# DUF1795 domain-containing protein (Verrucomicrobiae): nanobody substitution notes

The target is a DUF1795 domain-containing protein from Verrucomicrobiae; the sequence may be one domain of it.

Target: MLRIKPRKGFLPDTQAGSVEGRFLGGKLYEVTVHYSDPEASAQMMDGRFEELRRQITAEQGKLTNNLQQRTVTDQFATKTRSFHREPVKGLFILLAFTEVEDLLRNKRDSKFSLIYRNDNMKEQILQALASPGK

Starting nanobody, numbered sequentially along the chain: QVQLVESGGGLVQAGGSLRLSCAASRSDAKLAYVGWYRQAPGKQRELVADIIGQRHMIYADSVKGRFTIARDNAKNTAYLQMNSLKPEDTAVYYCNAHPDFSTTSSLWGQGTQVTVSS

Predicted complex (target, then binder):
């Protein structure tokens, strides 16, 4: 897994905490942008998430709402809502907001992620990461 | 509290088929990502196939056309259908799952041995 520093851009400049890439056979097929802010309230993070969802909707079209997911482990309870779209064949976009409760520390955190996948490891993903050019 | 339970491994002749299963131990545990990995002796663990969401799948080139990953949300189970097995497919197969899309909450199964005889 490759991790790179987020670029400033159209999105809120509030804590794109990391960017990760998944590779298969040396080819990039998934990019994930993680957003977190330990100092932000859940309400603030929800507002930032909804703004990003609005922007992605404007650029890529209406996202389909998925069923909410819940998971409990020994340390964590999570609740996730997510939205997805395949704007063209082979390109998959997923936007997910997760509330995490640390059961051992009795703390809650809200975070969200934007995931792009491309079956063909497309130049479109690489171009989006590399430059504001065409 | 949530455990991944793997099954379906075993010994099979080359050209045969096996179906691996990965089930979450709790019915209310929904998984956002499921991936199958394998590790042969002396080799690094490698991705075989994964699925994100309901129907977006990625496959390693060495298994394309032979293996199919699928999920059954009603049973909270993911499957790896392995057809046309080759001795090179011999490995311990691991299920990896994430309850959300964060890398900090991943779960791993214990692994299941697949042995393909020539």
């Amino acid at each position: 897994m490759l991790r790179i520093k987020p670029r400033k851009g159209f999105l809120p400049d509030t804590q794109a905490g990391s960017v990760e890439g998944r590779f298969l056979g040396g080819k990039l097929y998934e990019v994930t942008v993680h957003y977190s802010d330990p100092e932000a309230s859940a309400q603030m993070m929800d507002g930032r998430f909804e703004e990003l969802r609005r922007q992605i909707t404007a650029e890529q079209g209406k996202l389909t709402n998925n069923l909410q997911q819940r998971t409990v482990t020994d340390q964590f309870a999570t609740k996730t809502r997510s939205f997805h779209r395949e704007p063209v064949k082979g390109l998959f976009i997923l936007l997910a907001f997760t509330e995490v409760e640390d059961l051992l520390r009795n703390k809650r955190d809200s975070k969200f992620s934007l995931i792009y996948r491309n079956d063909n490891m497309k130049e479109q993903i690489l171009q989006a990461l590399a430059s504001p050019g065409k | 509290q949530v455990q991944l339970v793997e099954s379906g491994g075993g010994l099979v002749q080359a050209g045969g088929s096996l179906r691996l299963s990965c089930a979450a131990s709790r019915s209310d545990a929904k998984l956002a990502y499921v991936g199958w990995y394998r590790q042969a002796p002396g080799k690094q663990r490698e991705l075989v196939a994964d699925i994100i969401g309901q129907r977006h799948m990625i496959y390693a080139d060495s298994v394309k056309g032979r293996f199919t990953i699928a999920r059954d949300n009603a049973k909270n189970t993911a499957y790896l259908q392995m057809n046309s097995l080759k001795p090179e497919d011999t490995a311990v197969y691991y299920c990896n799952a994430h309850p959300d899309f964060s890398t900090t909450s991943s779960l791993w199964g214990q692994g299941t041995q697949v042995t393909v005889s020539s």

All structures and binding effects below are computed predictions; none has been measured in the laboratory.

## 1. D50E/F101H

The baseline is the starting nanobody. In CDR2, its D50 hydrogen-bonds to target Y29 and forms a salt bridge with target R117. In CDR3, F101 packs against target L94, A96 and I115. The mutant lengthens the acid at 50 and replaces the phenylalanine with histidine.

The calculation strongly disfavors this pair, so the baseline stands. No reliable bound arrangement is predicted, which leaves the new contacts unknown. Histidine is more polar than phenylalanine and probably suits the nonpolar L94/A96/I115 surface less well, but the two substitutions are not separated.

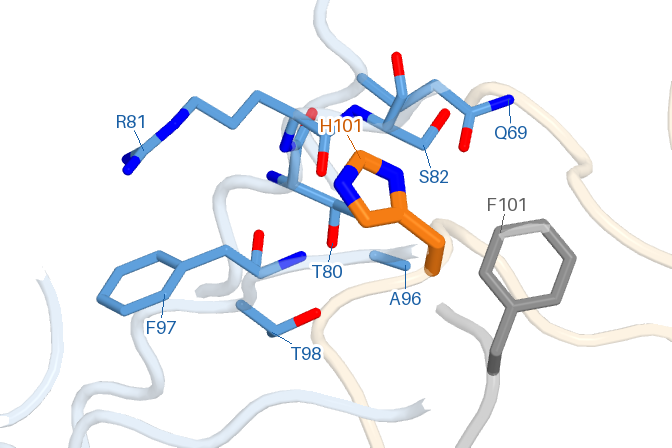
F101H modelled on the earlier pose, with the old side chain gray, the new one orange, and target Q69, T80, R81, S82, A96, F97 and T98 blue. Dashes in these pictures mark polar contacts in a single prediction; the text counts only contacts that most of the models share.

## 2. Y33E

Y33 sits in CDR1, where its ring packs on target R22. Y33E replaces that ring with a shorter, negatively charged side chain.

Predicted affinity falls sharply, and Y33 is retained. The mutant has no dependable predicted pose. Glutamate could in principle attract R22, so the likely problem is the loss of the aromatic surface, which charge does not appear to make up for.

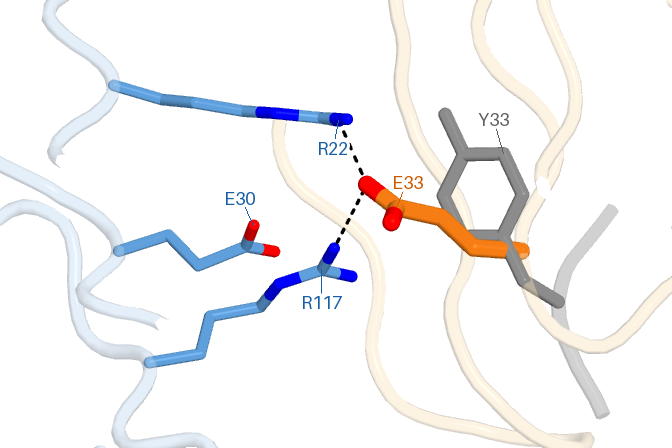
Y33E, shown with target R22, E30 and R117.

## 3. I52E

I52, in CDR2, packs against target F92 and R117. This substitution puts a carboxylate where a branched aliphatic side chain was.

The mutant is a far poorer predicted binder, and the baseline does not change. Its placement on the target cannot be modelled with confidence. A charged group is probably costly beside F92, even with the positive R117 nearby.

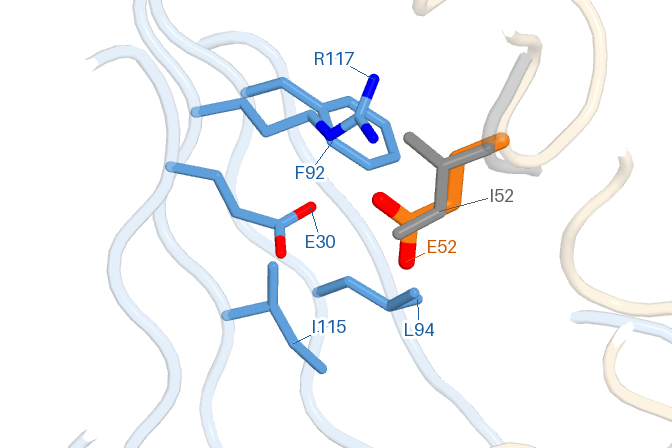
I52E modelled on the earlier pose, near target E30, F92, L94, I115 and R117.

## 4. L31H/I52Q/P99S

Position 52 now receives glutamine, which is polar but uncharged. L31H in CDR1 and P99S in CDR3 accompany it; neither L31 nor P99 has a steady contact with the target, whereas I52 packs on F92 and R117.

The triple mutant is expected to reduce affinity greatly and is not carried forward. Again the predicted pose is too uncertain to read contacts from. Losing nonpolar surface at 52 is a plausible contributor, but the trial cannot assign the effect to one substitution.

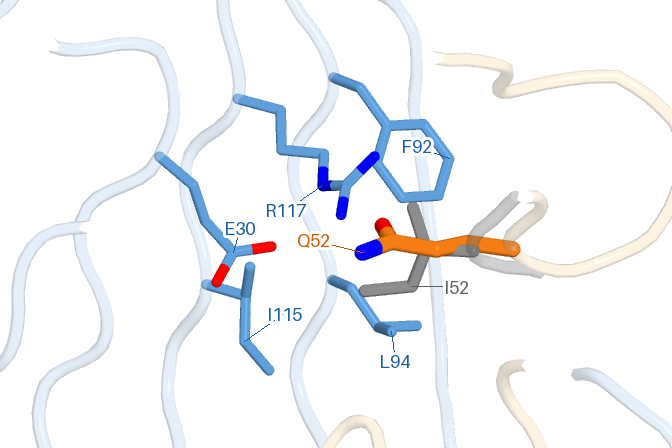
I52Q modelled on the earlier pose, near target E30, F92, L94, I115 and R117.

## 5. S102T

S102 lies in CDR3 and makes only slight contact with target H34 and K111. Threonine keeps the hydroxyl and adds a methyl group.

The calculation strongly favors S102T, which becomes part of the baseline. T102 packs on target A96, T98, K111, F112 and S113 and hydrogen-bonds to T98, while I52 also gains packing on I115. As the only substitution, S102T accounts for the gain; the added methyl probably helps fill this surface.

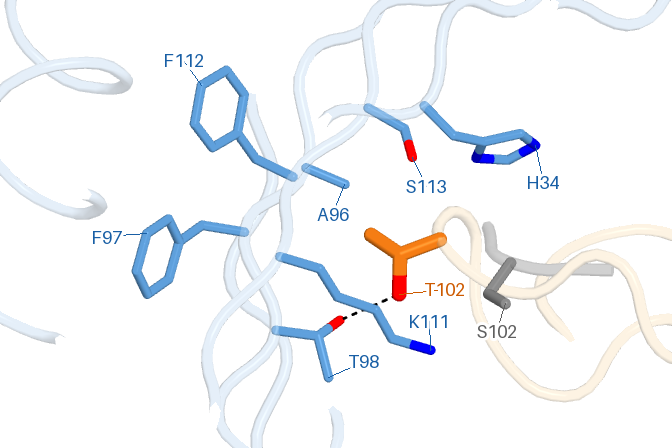
S102T, shown with target H34, A96, F97, T98, K111, F112 and S113.

## 6. H56R

In the new baseline, H56 of CDR2 packs on target F92 and R117. H56R installs a longer side chain with a full positive charge.

This mutant is a poorer predicted binder, so H56 stays. R56 does find partners: it packs on E86 and F92, forms a salt bridge with E86, and makes a hydrogen bond to R117 through its own backbone. These contacts do not explain the decline. Placing positive charge near R117 may be part of the cost.

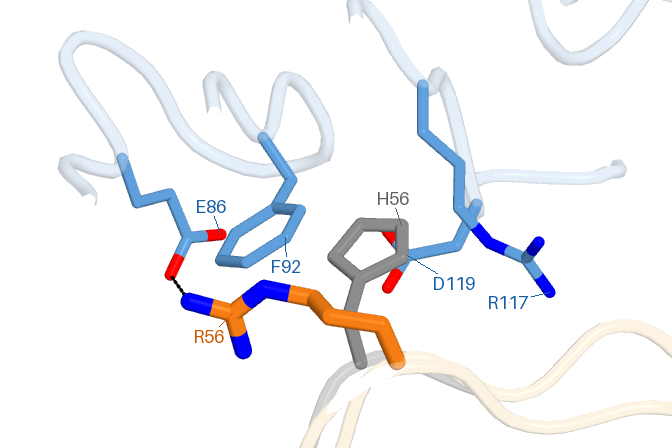
H56R, shown with target E86, F92, R117 and D119.

## 7. Y33D/I58D

Y33 both packs on and hydrogen-bonds to target R22, while I58 in CDR2 packs on target Y29. The double mutant places an aspartate at each position.

Predicted affinity drops by a large margin, leaving the baseline as it was. No trustworthy pose emerges for the mutant. Swapping two sizeable side chains for small, charged ones likely strips away packing, though the share due to each position is unknown.

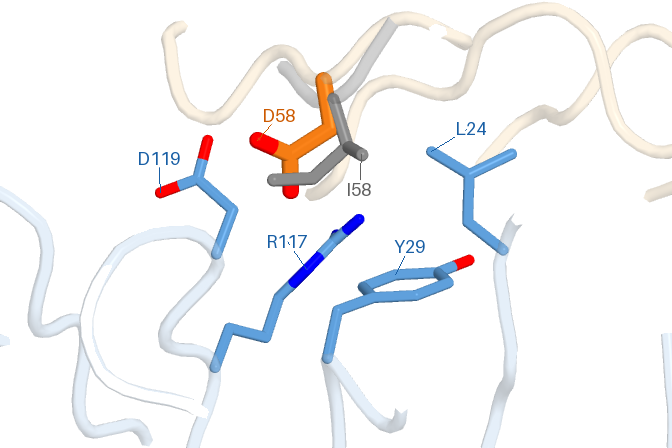
I58D modelled on the earlier pose, near target L24, Y29, R117 and D119.

## 8. G53L/P99L

Neither G53 in CDR2 nor P99 in CDR3 has a steady target contact. Both become leucine here.

The mutant is a better predicted binder and becomes the baseline. L53 packs on target N66, H84, F92 and L94. L99 packs on T71 and hydrogen-bonds to it through its backbone. Elsewhere, Y33 gains contacts with E30 and Q1 a backbone hydrogen bond to D74, while F101 loses I115. New nonpolar contact probably helps, but the leucines are not tested separately.

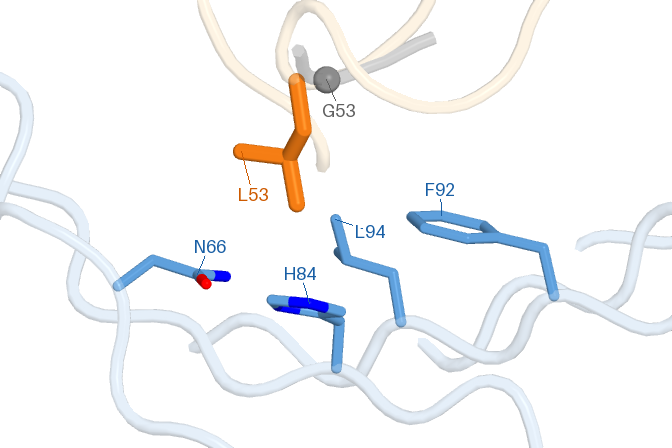
G53L, shown with target N66, H84, F92 and L94.

## 9. R26W/D50E/F101Y

In CDR1, R26 forms a salt bridge with target D74. D50 pairs with R117 and contacts Y29, and F101 packs on S82, L94 and A96. The substitutions bring in tryptophan, a longer acid and a tyrosine.

The calculation disfavors the combination, and the baseline is kept. W26 loses the D74 salt bridge and only grazes V72. E50 bridges both R22 and R117 but lies close to the like-charged E30. Y101 packs on Q69, L94, A96 and I115, with a backbone hydrogen bond to S113. Lost charge pairing at 26 may contribute, as may the Y33 hydrogen bonds that disappear.

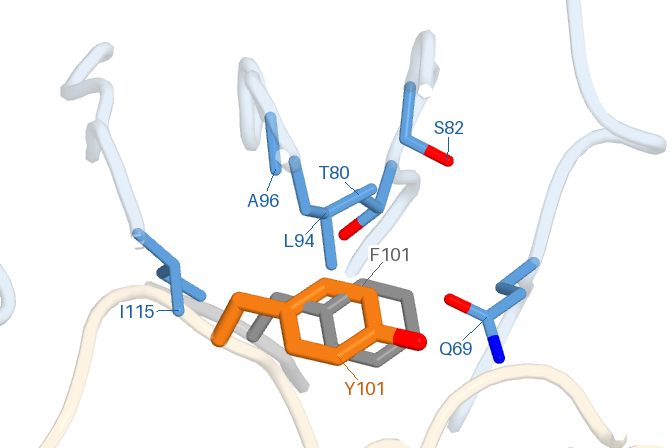
F101Y, shown with target Q69, T80, S82, L94, A96 and I115.

## 10. L53I/F101L/T104I

L53 packs on target N66, H84, F92 and L94; F101 on S82, L94 and A96; and T104, also in CDR3, on R3, E20 and H34. All three receive aliphatic side chains.

Predicted affinity is essentially unchanged, so the baseline remains. I53 gives up N66, L101 gives up S82, and I104 keeps its contacts. R55 gains packing on F92, and T102 a backbone hydrogen bond to H34. Similar nonpolar character may explain the tolerance, although offsetting effects could be hidden.

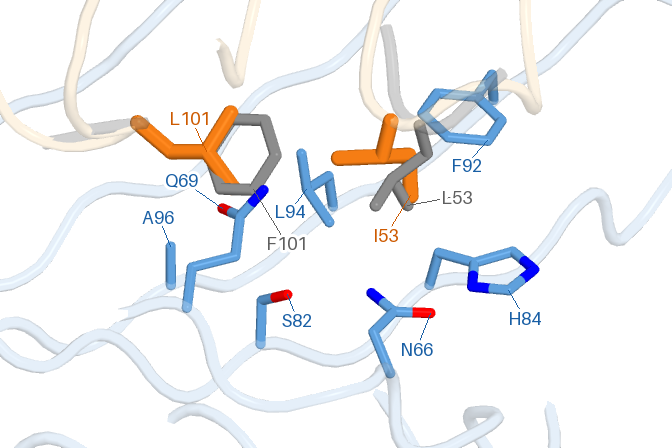
F101L and L53I, shown with target N66, Q69, S82, H84, F92, L94 and A96.

## 11. D28R/I52V/H56F

D28 of CDR1 shares a backbone-to-backbone hydrogen bond with target V72. I52 packs on F92, L94 and R117, while H56 packs on F92 and R117 and hydrogen-bonds to R117. The mutant carries arginine, valine and phenylalanine there.

It is expected to reduce affinity and is set aside. R28 has no steady contact, and V52 retains only F92. F56 packs on G90, F92 and R117, with a backbone hydrogen bond to R117. Valine's smaller size may account for the lost packing at 52, but the overall decline has no single assignable cause.

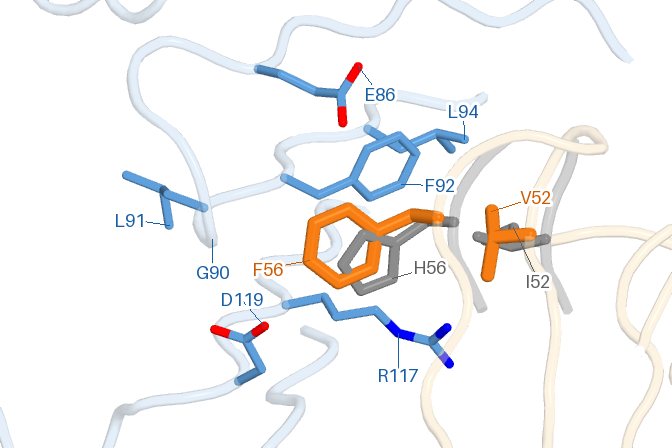
H56F and I52V, shown with target E86, G90, L91, F92, L94, R117 and D119.

## 12. D28T/A29S/H98K

D28 has its backbone link to target V72, A29 lightly touches T71 and V72, and H98 of CDR3 lightly touches R22. The substitutions are two small hydroxyl residues in CDR1 and a lysine in CDR3.

This mutant is favored by the calculation and becomes the baseline. T28 loses the backbone link, but S29 packs on T71 and its side chain hydrogen-bonds to the backbone of V72. K98 forms a salt bridge with E20, despite lying near the like-charged R22. Opposite charges at K98 and E20 offer one likely reason, though credit cannot be divided among the three.

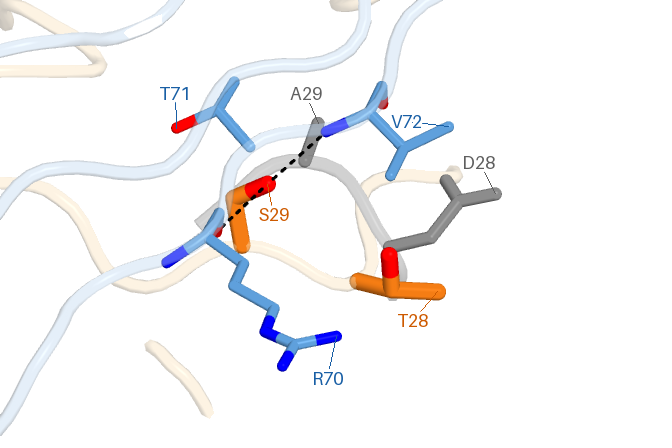
A29S and D28T, shown with target R70, T71 and V72.

## 13. L99W/D100G

L99 packs on target T71 and hydrogen-bonds to it through its backbone. Its neighbor D100 lightly touches T71, T78, T80 and T98. The mutant has a bulky aromatic at 99 and no side chain at 100.

Predicted affinity falls by a large amount, and both original residues stay. W99 still packs on T71 but loses the backbone hydrogen bond, and G100 has no steady contact. S29 also loses its bond to V72. Tryptophan's bulk may fit poorly here, but glycine's effect is not isolated.

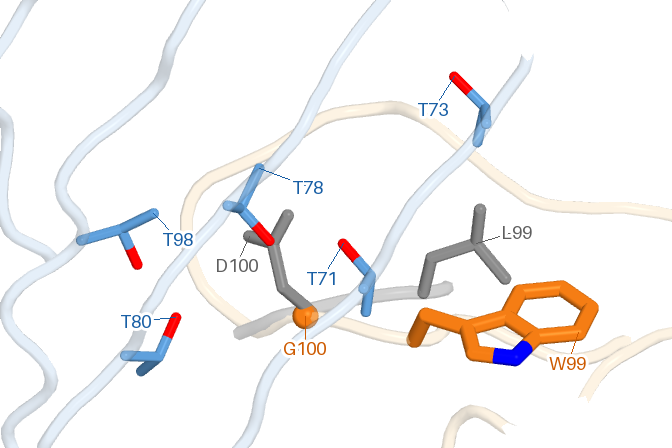
L99W and D100G, shown with target T71, T73, T78, T80 and T98.

## 14. R55S/M57T/T103S

In CDR2, R55 packs on and hydrogen-bonds to target H84, while M57 has slight contact with R117 and D119. T103 in CDR3 lightly touches E20, H34 and K111. All three side chains become smaller.

The calculation finds no meaningful difference, and the baseline is not replaced. S55 loses its H84 contacts, T57 keeps only a light touch on D119, and S103 behaves like T103. Such weak original contacts at 57 and 103 may explain part of the tolerance.

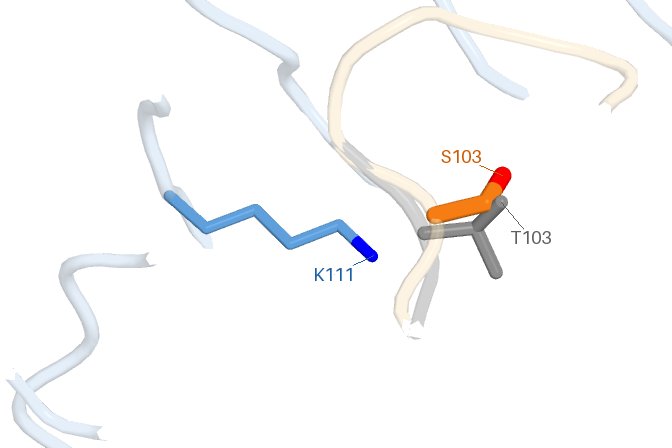
T103S, shown with target K111.

## 15. L53H/T102Q

L53 packs on target N66, H84, F92 and L94. T102 packs on A96, T98, K111, F112 and S113, hydrogen-bonds to T98, and has a backbone hydrogen bond to H34. Histidine and glutamine make both positions more polar.

The double mutant is a poorer predicted binder and is not adopted. H53 hydrogen-bonds to N66 but no longer packs on H84 or F92. Q102 gains hydrogen bonds to S113 and the backbone of A96, yet packs only on K111. Added polar contacts probably do not repay the lost packing.

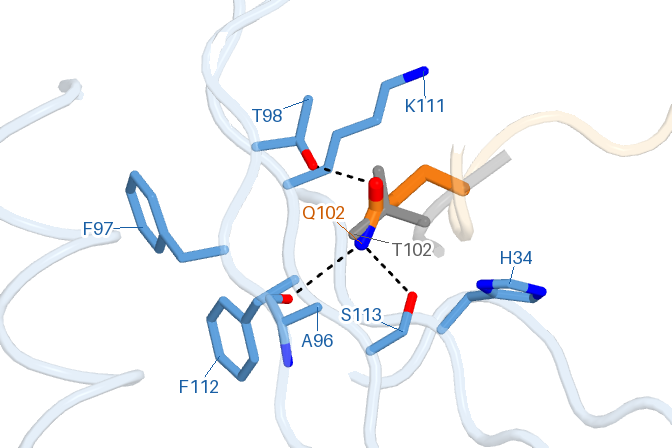
T102Q, shown with target H34, A96, F97, T98, K111, F112 and S113.

## 16. L53Y/K98Y/T102L

This mutant places tyrosine at 53 and 98 and leucine at 102. The baseline residues are L53, packed on target N66, H84, F92 and L94; K98, bridged to E20; and T102, with its broad packing and hydrogen bonds to T98 and H34.

Affinity is expected to drop greatly, so none of the three is kept. Y53 merely brushes N66, and Y98 has slight contact with M1 and R22. L102 still packs on T98, K111, F112 and S113 but loses both hydrogen bonds. Neutral tyrosine cannot replace lysine's salt bridge, a likely part of the loss.

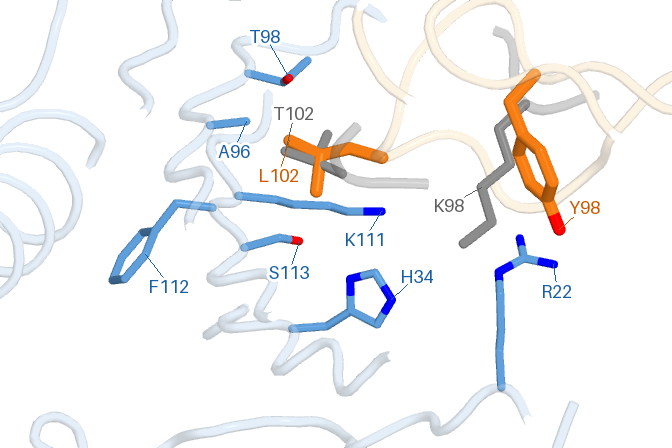
T102L and K98Y, shown with target R22, H34, A96, T98, K111, F112 and S113.

## 17. T103S

T103 only lightly touches target E20, H34 and K111. Here its methyl group is removed without any other substitution.

Predicted affinity holds steady, and T103 remains in the baseline. S103 makes the same light contacts, though T102 loses its backbone hydrogen bond to H34. The hydroxyl common to both residues, together with the weak contact, may explain the small effect.

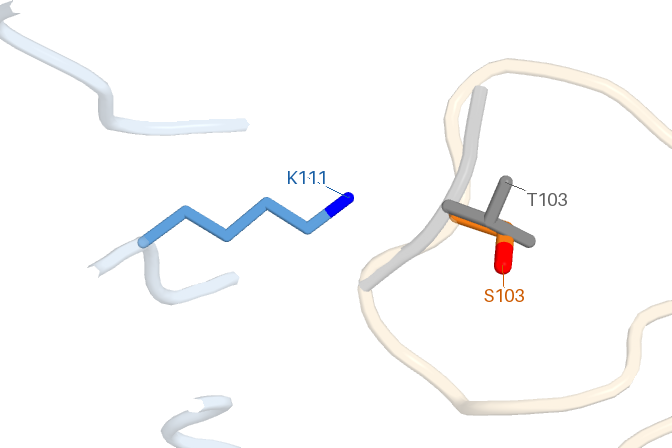
T103S, shown with target K111.

## Overall best design

The best predicted binder is the mutant from trial 12, which carries D28T/A29S/G53L/H98K/P99L/S102T relative to the start. Its predicted gain over the starting nanobody is large.

Final nanobody: QVQLVESGGGLVQAGGSLRLSCAASRSTSKLAYVGWYRQAPGKQRELVADIILQRHMIYADSVKGRFTIARDNAKNTAYLQMNSLKPEDTAVYYCNAKLDFTTTSSLWGQGTQVTVSS

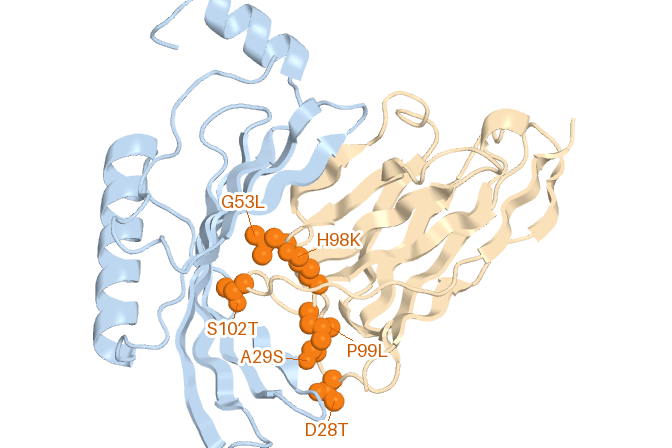
The whole final complex, with the target pale blue, the nanobody pale orange, and side chains that differ from the start as orange spheres.

## What this target wants from a binder

The predictions favor a largely nonpolar core with polar and charged contacts around it. At 52, isoleucine suits target F92, I115 and R117; glutamate alone is strongly disfavored, and glutamine and valine appear only in poorer combinations. Position 33 favors tyrosine against R22, and acids there are best avoided. I58 packs on Y29 and D119, but its aspartate variant was tested only alongside Y33D.

Position 102 gives the clearest positive lesson: threonine, with both a methyl and a hydroxyl, is favored over serine. Glutamine and leucine there occur only in poorer combinations. At 53, leucine or isoleucine seems suitable against H84, F92 and L94, while histidine and tyrosine are doubtful. At 101, phenylalanine suits L94 and A96, and leucine is tolerated in a combination.

For charge, the predictions support D50 facing R117 and K98 facing E20, though neither has been isolated. H56 is preferred to arginine. L99 and S29 make useful-looking contacts with T71 and V72, again without separate proof, and tryptophan at 99 is a risk when paired with D100G. Position 103 accepts serine or threonine, so it offers little leverage.